The starting design is an 82-residue helical minibinder that sets its second, third and fourth helices against a GGDEF domain-containing protein from Pseudomonas aeruginosa. All structures and outcomes described here are computed predictions, not experimental measurements.

Target sequence: AYQQQLPEMAYRDPLTGLGNRKAFDEQLGQALLRAGSGGSELALLYLDLDRFKEVNDRFGHDIGDALLRTVAERVRSTLRQPDKAYRLGGDEFAVLLEDSQENNPQRLAERLLAALVQPIALNGERIDFVTPSIGIALYPRHAGDAEGLVRAADSAMYQAKRQRNHYCLYQAPA

Starting binder sequence: QSVEELLEEYADNPEELLDLMSPEDILRLRETEEGQQLLSLMLKMIKALDEMDSDPEARERLERYQREFKEVIRRYIERQRQ

Here is the predicted structure of the unmutated complex.
């Protein structure tokens, strides 16, 4: 019962309670091993908050931090397995969806869009302009390893950010 | 097909309703209290459906959310016509 503080600090984001980047990196590796050995598909969803800098600029860091906590709670509530969500830093989040052939990642992205566009009331302020941008990449379809999968999800997320309030499934360059 | 038409046609099938809504439809719902309630209720119905196998109270929650959802749809559509 002792192993308390250090392991959790090593794997948890202190602001949101989601897994941190270290947890994400390790769990992505484990998920890929499981998917490879089982012949199943894994989806990686990368998520970024449109106009998050504007929240900090207009309302200050305390409200920005409270917004990130609310976003994390909504992500957690949307997931069937809430421990598969991670905050990578700033306003960037990741979700691992194992067995994505049976758990449709585009439907998950749609649920995340619906949850995260809802206005957030914080300390008398109403923040109603934040939307997510989500990139989706699939193992093994889009990449054969962790580094490739992360690059593909990031590329899809970047494309989604050009439109804002959007998700994109990775498409390899022609 | 307008978001109003989708809401009327797919009120009993929240997963398909969400599949058919564009990101712009979702933003339009965000603009009103009724639309925000619709988004929240859709997500609650989907979660209750996911919980049917593991939570004996999930069916009762789903039925309650479905009744609320249909009532809010009527208010949303009526408000949009004003």
């Amino acid at each position: 019962a002792y192993q308390q503080q250090l392991p959790e600090m090593a794997y948890r984001d202190p602001l949101t309670g989601l897994g941190n980047r270290k947890a994400f990196d390790e769990q992505l590796g484990q998920a890929l091993l499981r998917a490879g050995s089982g012949g199943s598909e894994l989806a990686l969803l990368y998520l970024d908050l449109d106009r998050f800098k504007e929240v900090n600029d207009r309302f200050g860091h305390d409200i920005g931090d409270a917004l990130l906590r609310t976003v994390a709670e909504r992500v957690r509530s949307t997931l069937r397995q809430p421990d598969k969500a991670y905050r990578l830093g700033g306003d960037e989040f990741a979700v691992l969806l194992e067995d994505s052939q049976e758990n449709n990642p585009q439907r998950l992205a749609e649920r995340l869009l619906a949850a995260l566009v809802q206005p957030i009331a914080l300390n008398g302020e109403r923040i109603d302009f934040v939307t997510p941008s989500i990139g989706i990449a699939l193992y093994p379809r889009h990449a054969g390893d962790a580094e490739g999968l992360v690059r593909a999800a990031d590329s899809a997320m970047y494309q989604a950010k050009r439109q804002r309030n959007h998700y994109c499934l990775y498409q390899a360059p022609a | 097909q307008s978001v109003e038409e989708l809401l009327e046609e797919y009120a009993d099938n929240p997963e398909e309703l969400l599949d058919l809504m564009s990101p712009e439809d979702i933003l339009r719902l965000r603009e009103t209290e009724e639309g925000q309630q619709l988004l929240s209720l859709m997500l609650k119905m989907i979660k209750a459906l996911d919980e049917m196998d593991s939570d004996p109270e999930a069916r009762e929650r789903l039925e309650r959310y479905q009744r609320e959802f249909k009532e809010v749809i009527r208010r949303y559509i009526e408000r949009q016509r004003q």

Residues belong to the binder unless assigned to the target. L18, I26, L27, L43 and I46 cover a target helix bearing E110, R111, A114, A115 and V117. P23, R30 and Q36 hydrogen-bond to neighbouring parts of the target, while D19 and D50 form salt bridges with target R107 and R80, respectively. Each design is built from and compared with the current lead, initially this starting sequence.

## Design 1: L20Q

The L20Q variant is predicted to bind more strongly and becomes the current lead. Neither side chain at this helix 2 position contacts the target steadily, but nearby E16 gains a salt bridge with target R107, suggesting an indirect benefit.

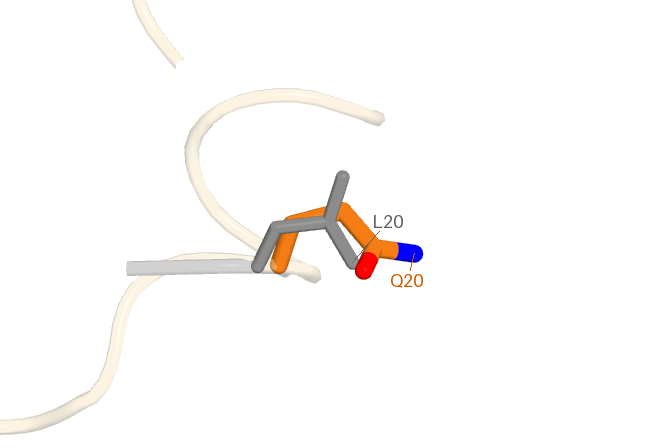
L20Q, with no target residue in range; close-ups show old side chains in gray, new ones in orange and target residues in blue. Here and below, any dashes link polar atoms that lie close in one sampled model; only those that persist from model to model count as bonds in the text.

## Design 2: L39Y

The predicted effect of L39Y is to weaken binding greatly, and it is discarded. L39, in helix 4, rests against target Q118, whereas the variant has no reliable binding pose. The larger aromatic ring may not fit here.

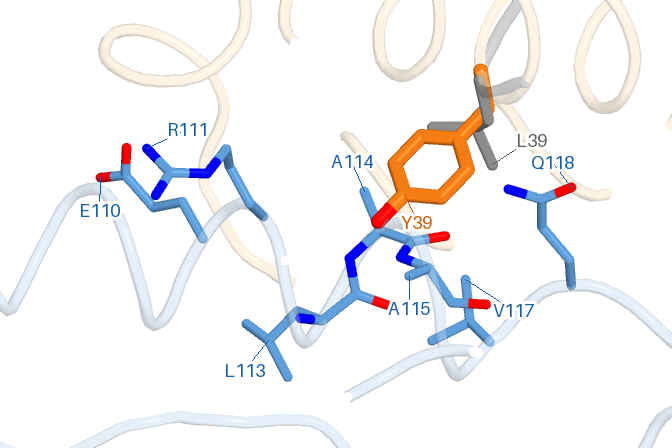
L39Y with target A114, V117 and Q118.

## Design 3: D19H

For the D19H variant, predicted binding improves, and the replacement is kept. In helix 2, aspartate pairs with target R107 but lies near the like-charged target E110. Histidine packs against both and hydrogen-bonds to the glutamate, while L18 gains contact with target A114. Relief of repulsion, together with the fit of the ring, may outweigh the lost salt bridge.

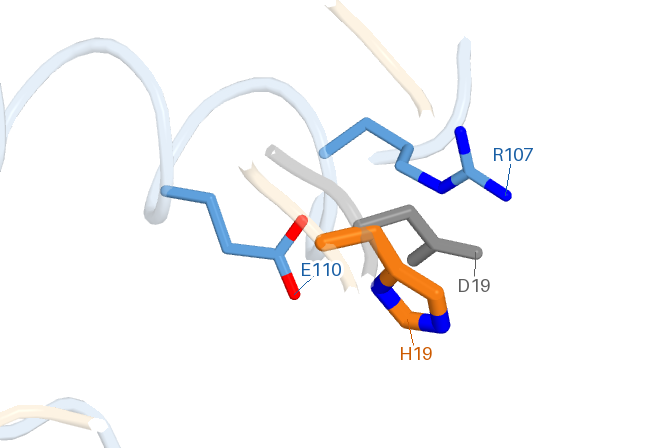
D19H with target R107 and E110.

## Design 4: E15Q+L27I

The E15Q+L27I variant shows much poorer predicted binding, so the current lead stands. E15, in helix 2, touches target R107 and forms a salt bridge with target R111; L27, in helix 3, meets target N165. The variant cannot be placed with confidence. Lost charge, altered side-chain branching or both could be responsible.

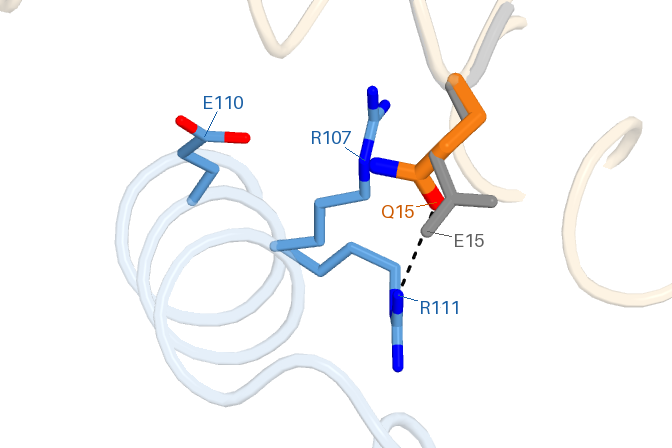
E15Q with target R107, E110 and R111.

## Design 5: L27I+L43W

For L27I+L43W, the modelled interface is far worse, and the pair is dropped. In the current lead, L27 touches target N165 and L43, in helix 4, nestles against target R111, A114 and A115. No dependable pose emerges for the variant. Tryptophan may be too bulky so close to the target helix, although L27I could also contribute.

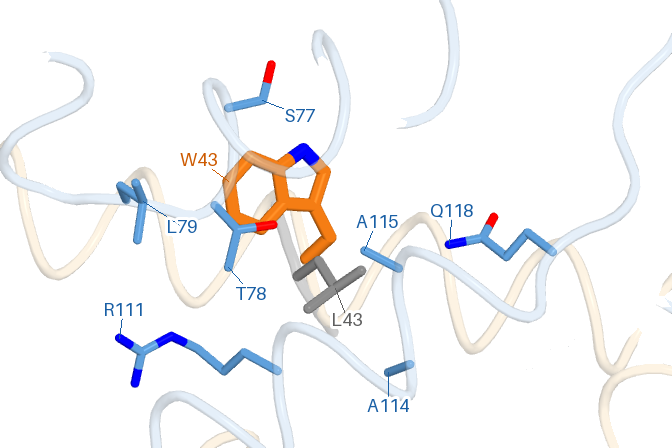
L43W with target R111, A114 and A115.

## Design 6: Q36D+D50Q

With Q36D+D50Q, the binder is expected to bind far less avidly, and neither replacement is kept. In helix 4, Q36 contacts target P119 and hydrogen-bonds to target R126, while D50 pairs with target R80. Neutral glutamine cannot preserve that salt bridge, but the variant's pose is uncertain and the two effects cannot be separated.

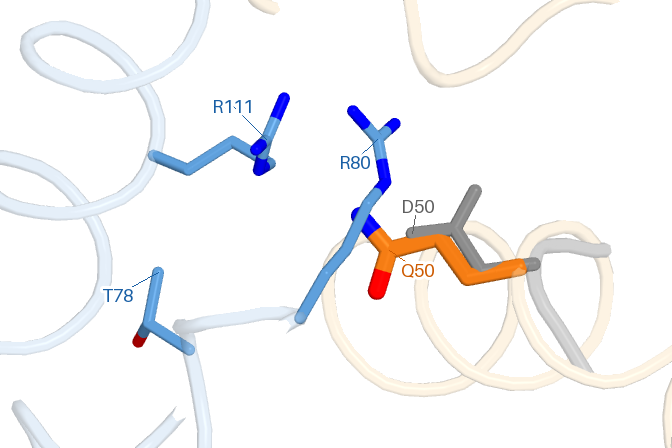
D50Q with target T78, R80 and R111.

## Design 7: L27N+Q36R

The L27N+Q36R variant is predicted to bind much less strongly and is set aside. N27 trades packing against target N165 for a hydrogen bond. R36 still touches target P119 and adds a backbone hydrogen bond with target Q118, but brings positive charge near target R126, formerly a hydrogen-bond partner. Elsewhere, P23 gains contact with target H166 but loses its bond to target N165, and I26 and R30 lose packing against target V117 and P119, respectively. Repulsion and looser packing plausibly outweigh the new bonds.

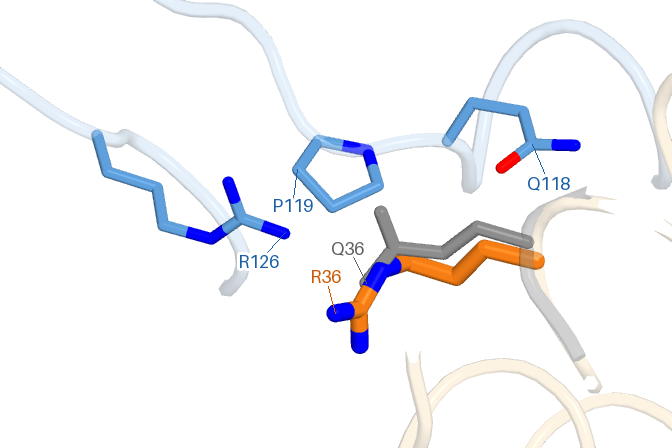
Q36R with target Q118, P119 and R126.

## Design 8: R30Q+Q36R

The computed effect of R30Q+Q36R is to weaken binding sharply, leaving the current lead in place. R30, in helix 3, hydrogen-bonds to the backbone of target V117, D128 and V130; the shorter glutamine retains only packing against the first. R36 again approaches target R126, and the P23 hydrogen bond and I26 packing disappear. Both lost anchoring and charge repulsion may matter.

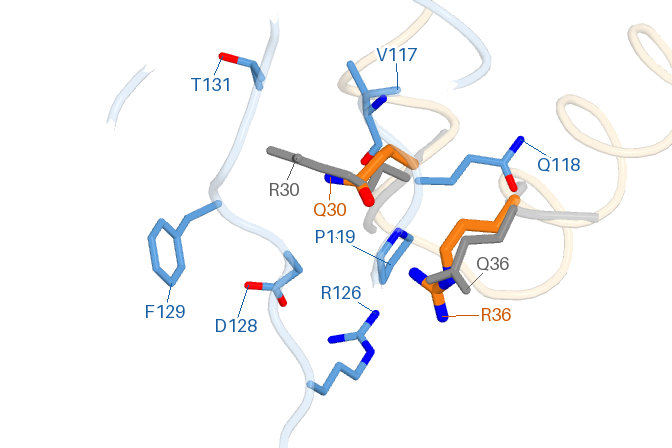
R30Q+Q36R with target V117, P119, R126 and D128.

## Design 9: V3I+M21L

For the V3I+M21L variant, binding is expected to improve, and both replacements carry forward. Position 3, in helix 1, and position 21, in a loop, make no lasting target contact before or after. The contacts do not explain the gain.

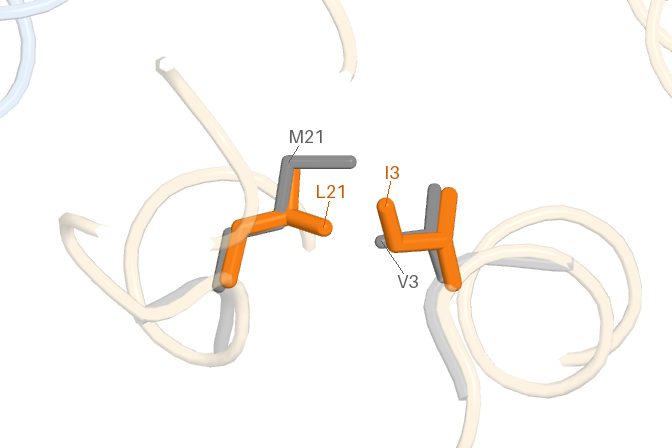
V3I+M21L, with no target residue near enough to draw.

## Design 10: H19N

The H19N variant shows far poorer predicted binding, so histidine stays. Asparagine likewise packs against target R107 and E110 and hydrogen-bonds to the latter, leaving the loss unexplained by contacts. Removing negative charge and supplying a hydrogen bond are apparently not enough here; the ring's size or shape may matter.

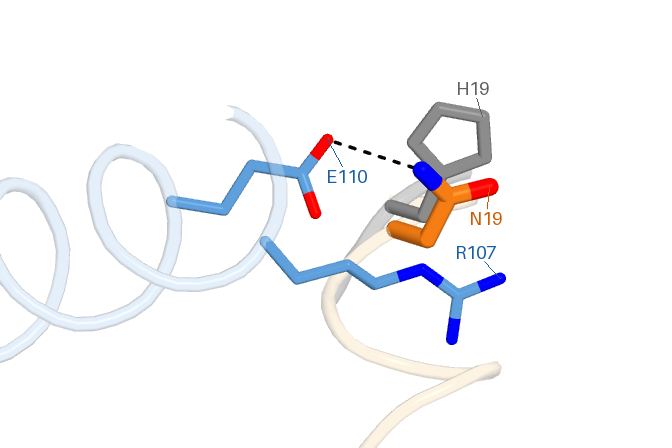
H19N with target R107 and E110.

## Design 11: E15D

For E15D, the modelled interface binds about as well as before, and the current lead is retained. The shorter acid keeps the salt bridge with target R111 and adds one with target R107, while L18 loses contact with target E110. These changes may offset each other.

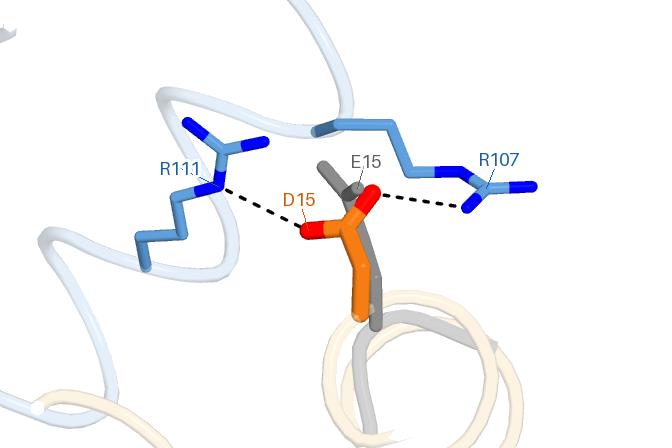
E15D with target R107 and R111.

## Design 12: L18K

With L18K, the binder is predicted to bind far less avidly, and leucine remains. From helix 2, L18 lies against target E110, R111 and A114; the variant finds no convincing pose. Lysine probably suits this site poorly because it puts a positive charge into a packed patch beside an arginine.

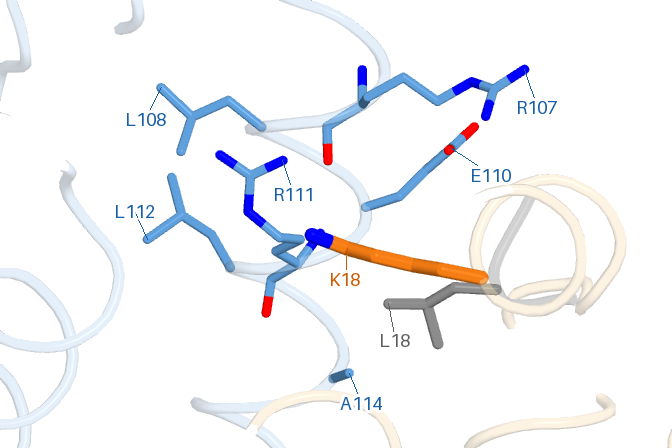
L18K with target E110, R111 and A114.

## Design 13: L27Q+R30N

The L27Q+R30N variant is computed to bind less strongly and is not adopted. Whereas L27 packs against target V117 and N165, glutamine only grazes the latter. N30 still holds target V117 but loses the bonds to the backbone of target D128 and V130. The P23 hydrogen bond and I26 packing also vanish, suggesting that the pair loosens helix 3's hold.

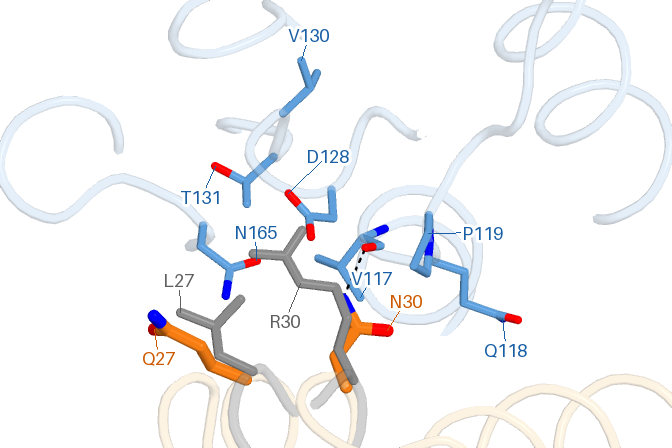
L27Q+R30N with target V117, D128, V130 and N165.

## Design 14: E16I+L27N

The expected effect of E16I+L27N is to weaken binding severely, and the pair is discarded. Isoleucine cannot reproduce the E16 salt bridge with target R107, and asparagine offers less nonpolar surface to target V117. Either could matter, but the variant's placement is too uncertain to interpret.

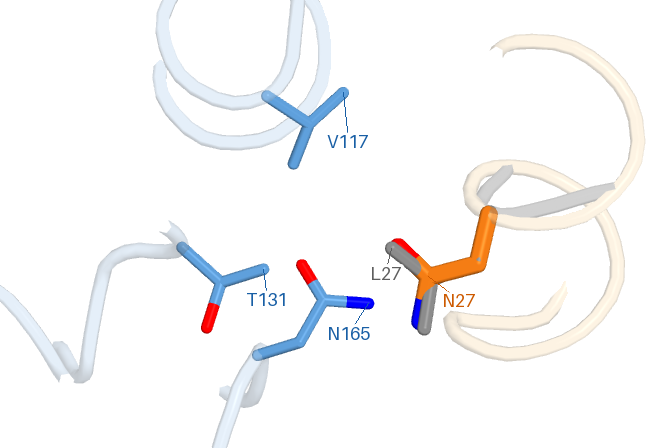
L27N with target V117, T131 and N165.

## Design 15: P23I

For the P23I variant, predicted binding deteriorates, so proline stays. Isoleucine touches target H166, but the backbone hydrogen bond with target N165 is lost, as is packing of I26 against target V117 and L27 against target N165. Proline's rigid ring may help position the start of helix 3.

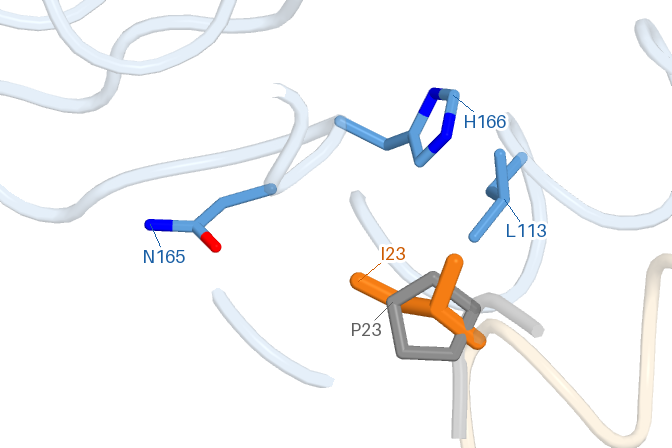
P23I with target L113, N165 and H166.

## Design 16: R30L+L43W

The R30L+L43W variant shows much poorer computed binding and is dropped. No reliable pose is obtained. Leucine's side chain cannot donate the hydrogen bonds that R30 makes to the target backbone, and tryptophan may crowd target A114 and A115. Neither replacement is tested alone.

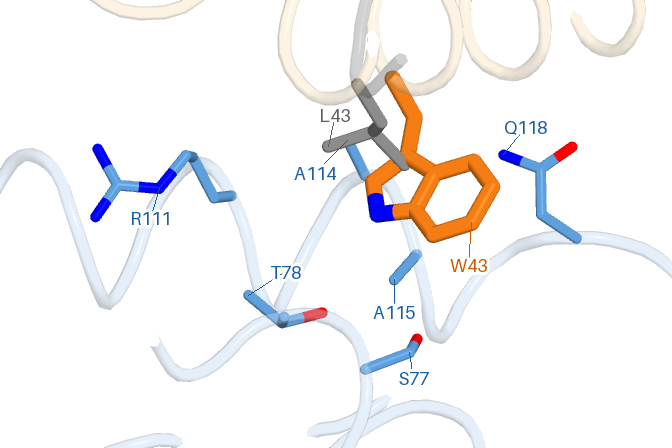
L43W with target R111, A114, A115 and Q118.

## Design 17: E31D+S40G

For E31D+S40G, the modelled interface binds better, making this the current lead. Position 31, in helix 3, has no stable target contact as either acid, and position 40, in helix 4, only brushes target Q118 before and after. The contacts reveal neither the cause nor which replacement is responsible.

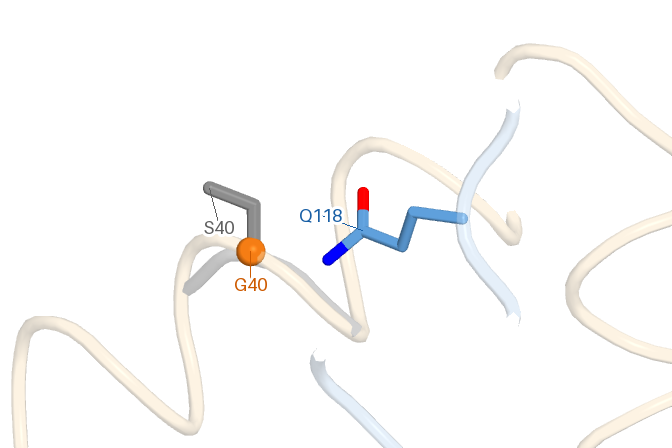
S40G with target Q118.

## Design 18: L43Y+D50E

With L43Y+D50E, the binder is expected to bind much less avidly, and the pair is rejected. The variant has no well-defined pose. Tyrosine may overfill the L43 site at target R111, A114 and A115, while glutamate keeps the charge of D50 but may be too long to pair as well with target R80.

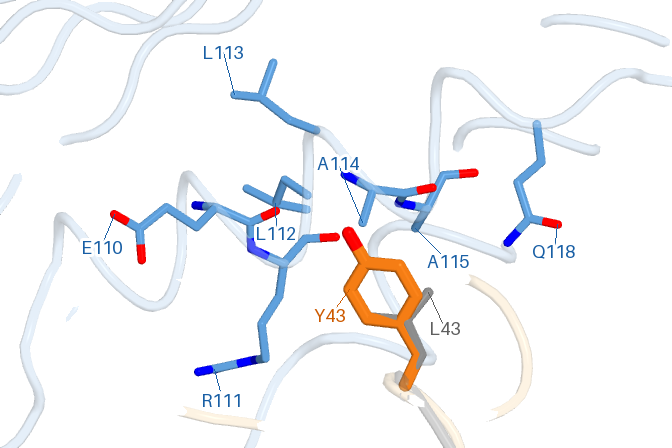
L43Y with target R111, A114 and A115.

## The resulting binder and the target's preferences

Design 17 is the best overall, carrying V3I+D19H+L20Q+M21L+E31D+S40G. It has a confidently modelled interface and is predicted to bind far better than the starting design.

Final binder sequence: QSIEELLEEYADNPEELLHQLSPEDILRLRDTEEGQQLLGLMLKMIKALDEMDSDPEARERLERYQREFKEVIRRYIERQRQ

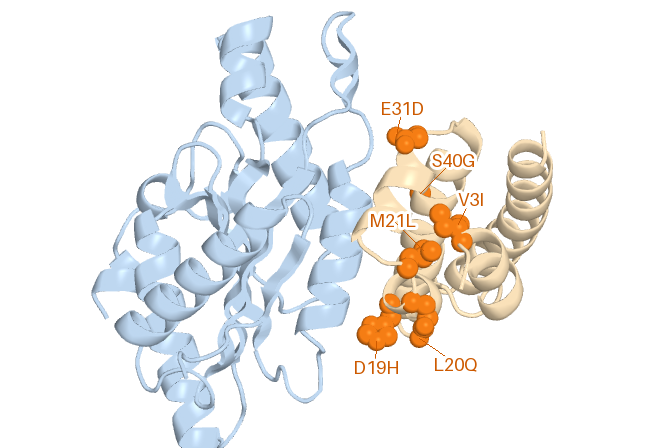
The final complex, with the target in pale blue, the binder in pale orange and side chains that differ from the start as orange spheres.

The predictions favor an aliphatic centre, with L18, I26, L27, L39, L43 and I46 covering the target from R111 to Q118. Around it, they favor proline at 23 beside target N165, a long arginine at 30 reaching the backbone of target V117 and D128, and neutral glutamine at 36 against target P119. Acids at 15, 16 and 50 complement target R80, R107 and R111, with either acid tolerated at 15. At 19, close to target E110, histidine is preferred over aspartate and asparagine.

Single replacements argue against lysine at 18, isoleucine at 23 and tyrosine at 39. Paired replacements suggest, less conclusively, avoiding aromatics at 43, charge at 36, shorter side chains at 30, departures from leucine at 27 and loss of the interface acids. The remaining predicted gains arise at positions with little or no target contact, which favors preserving the central interface while varying its surroundings.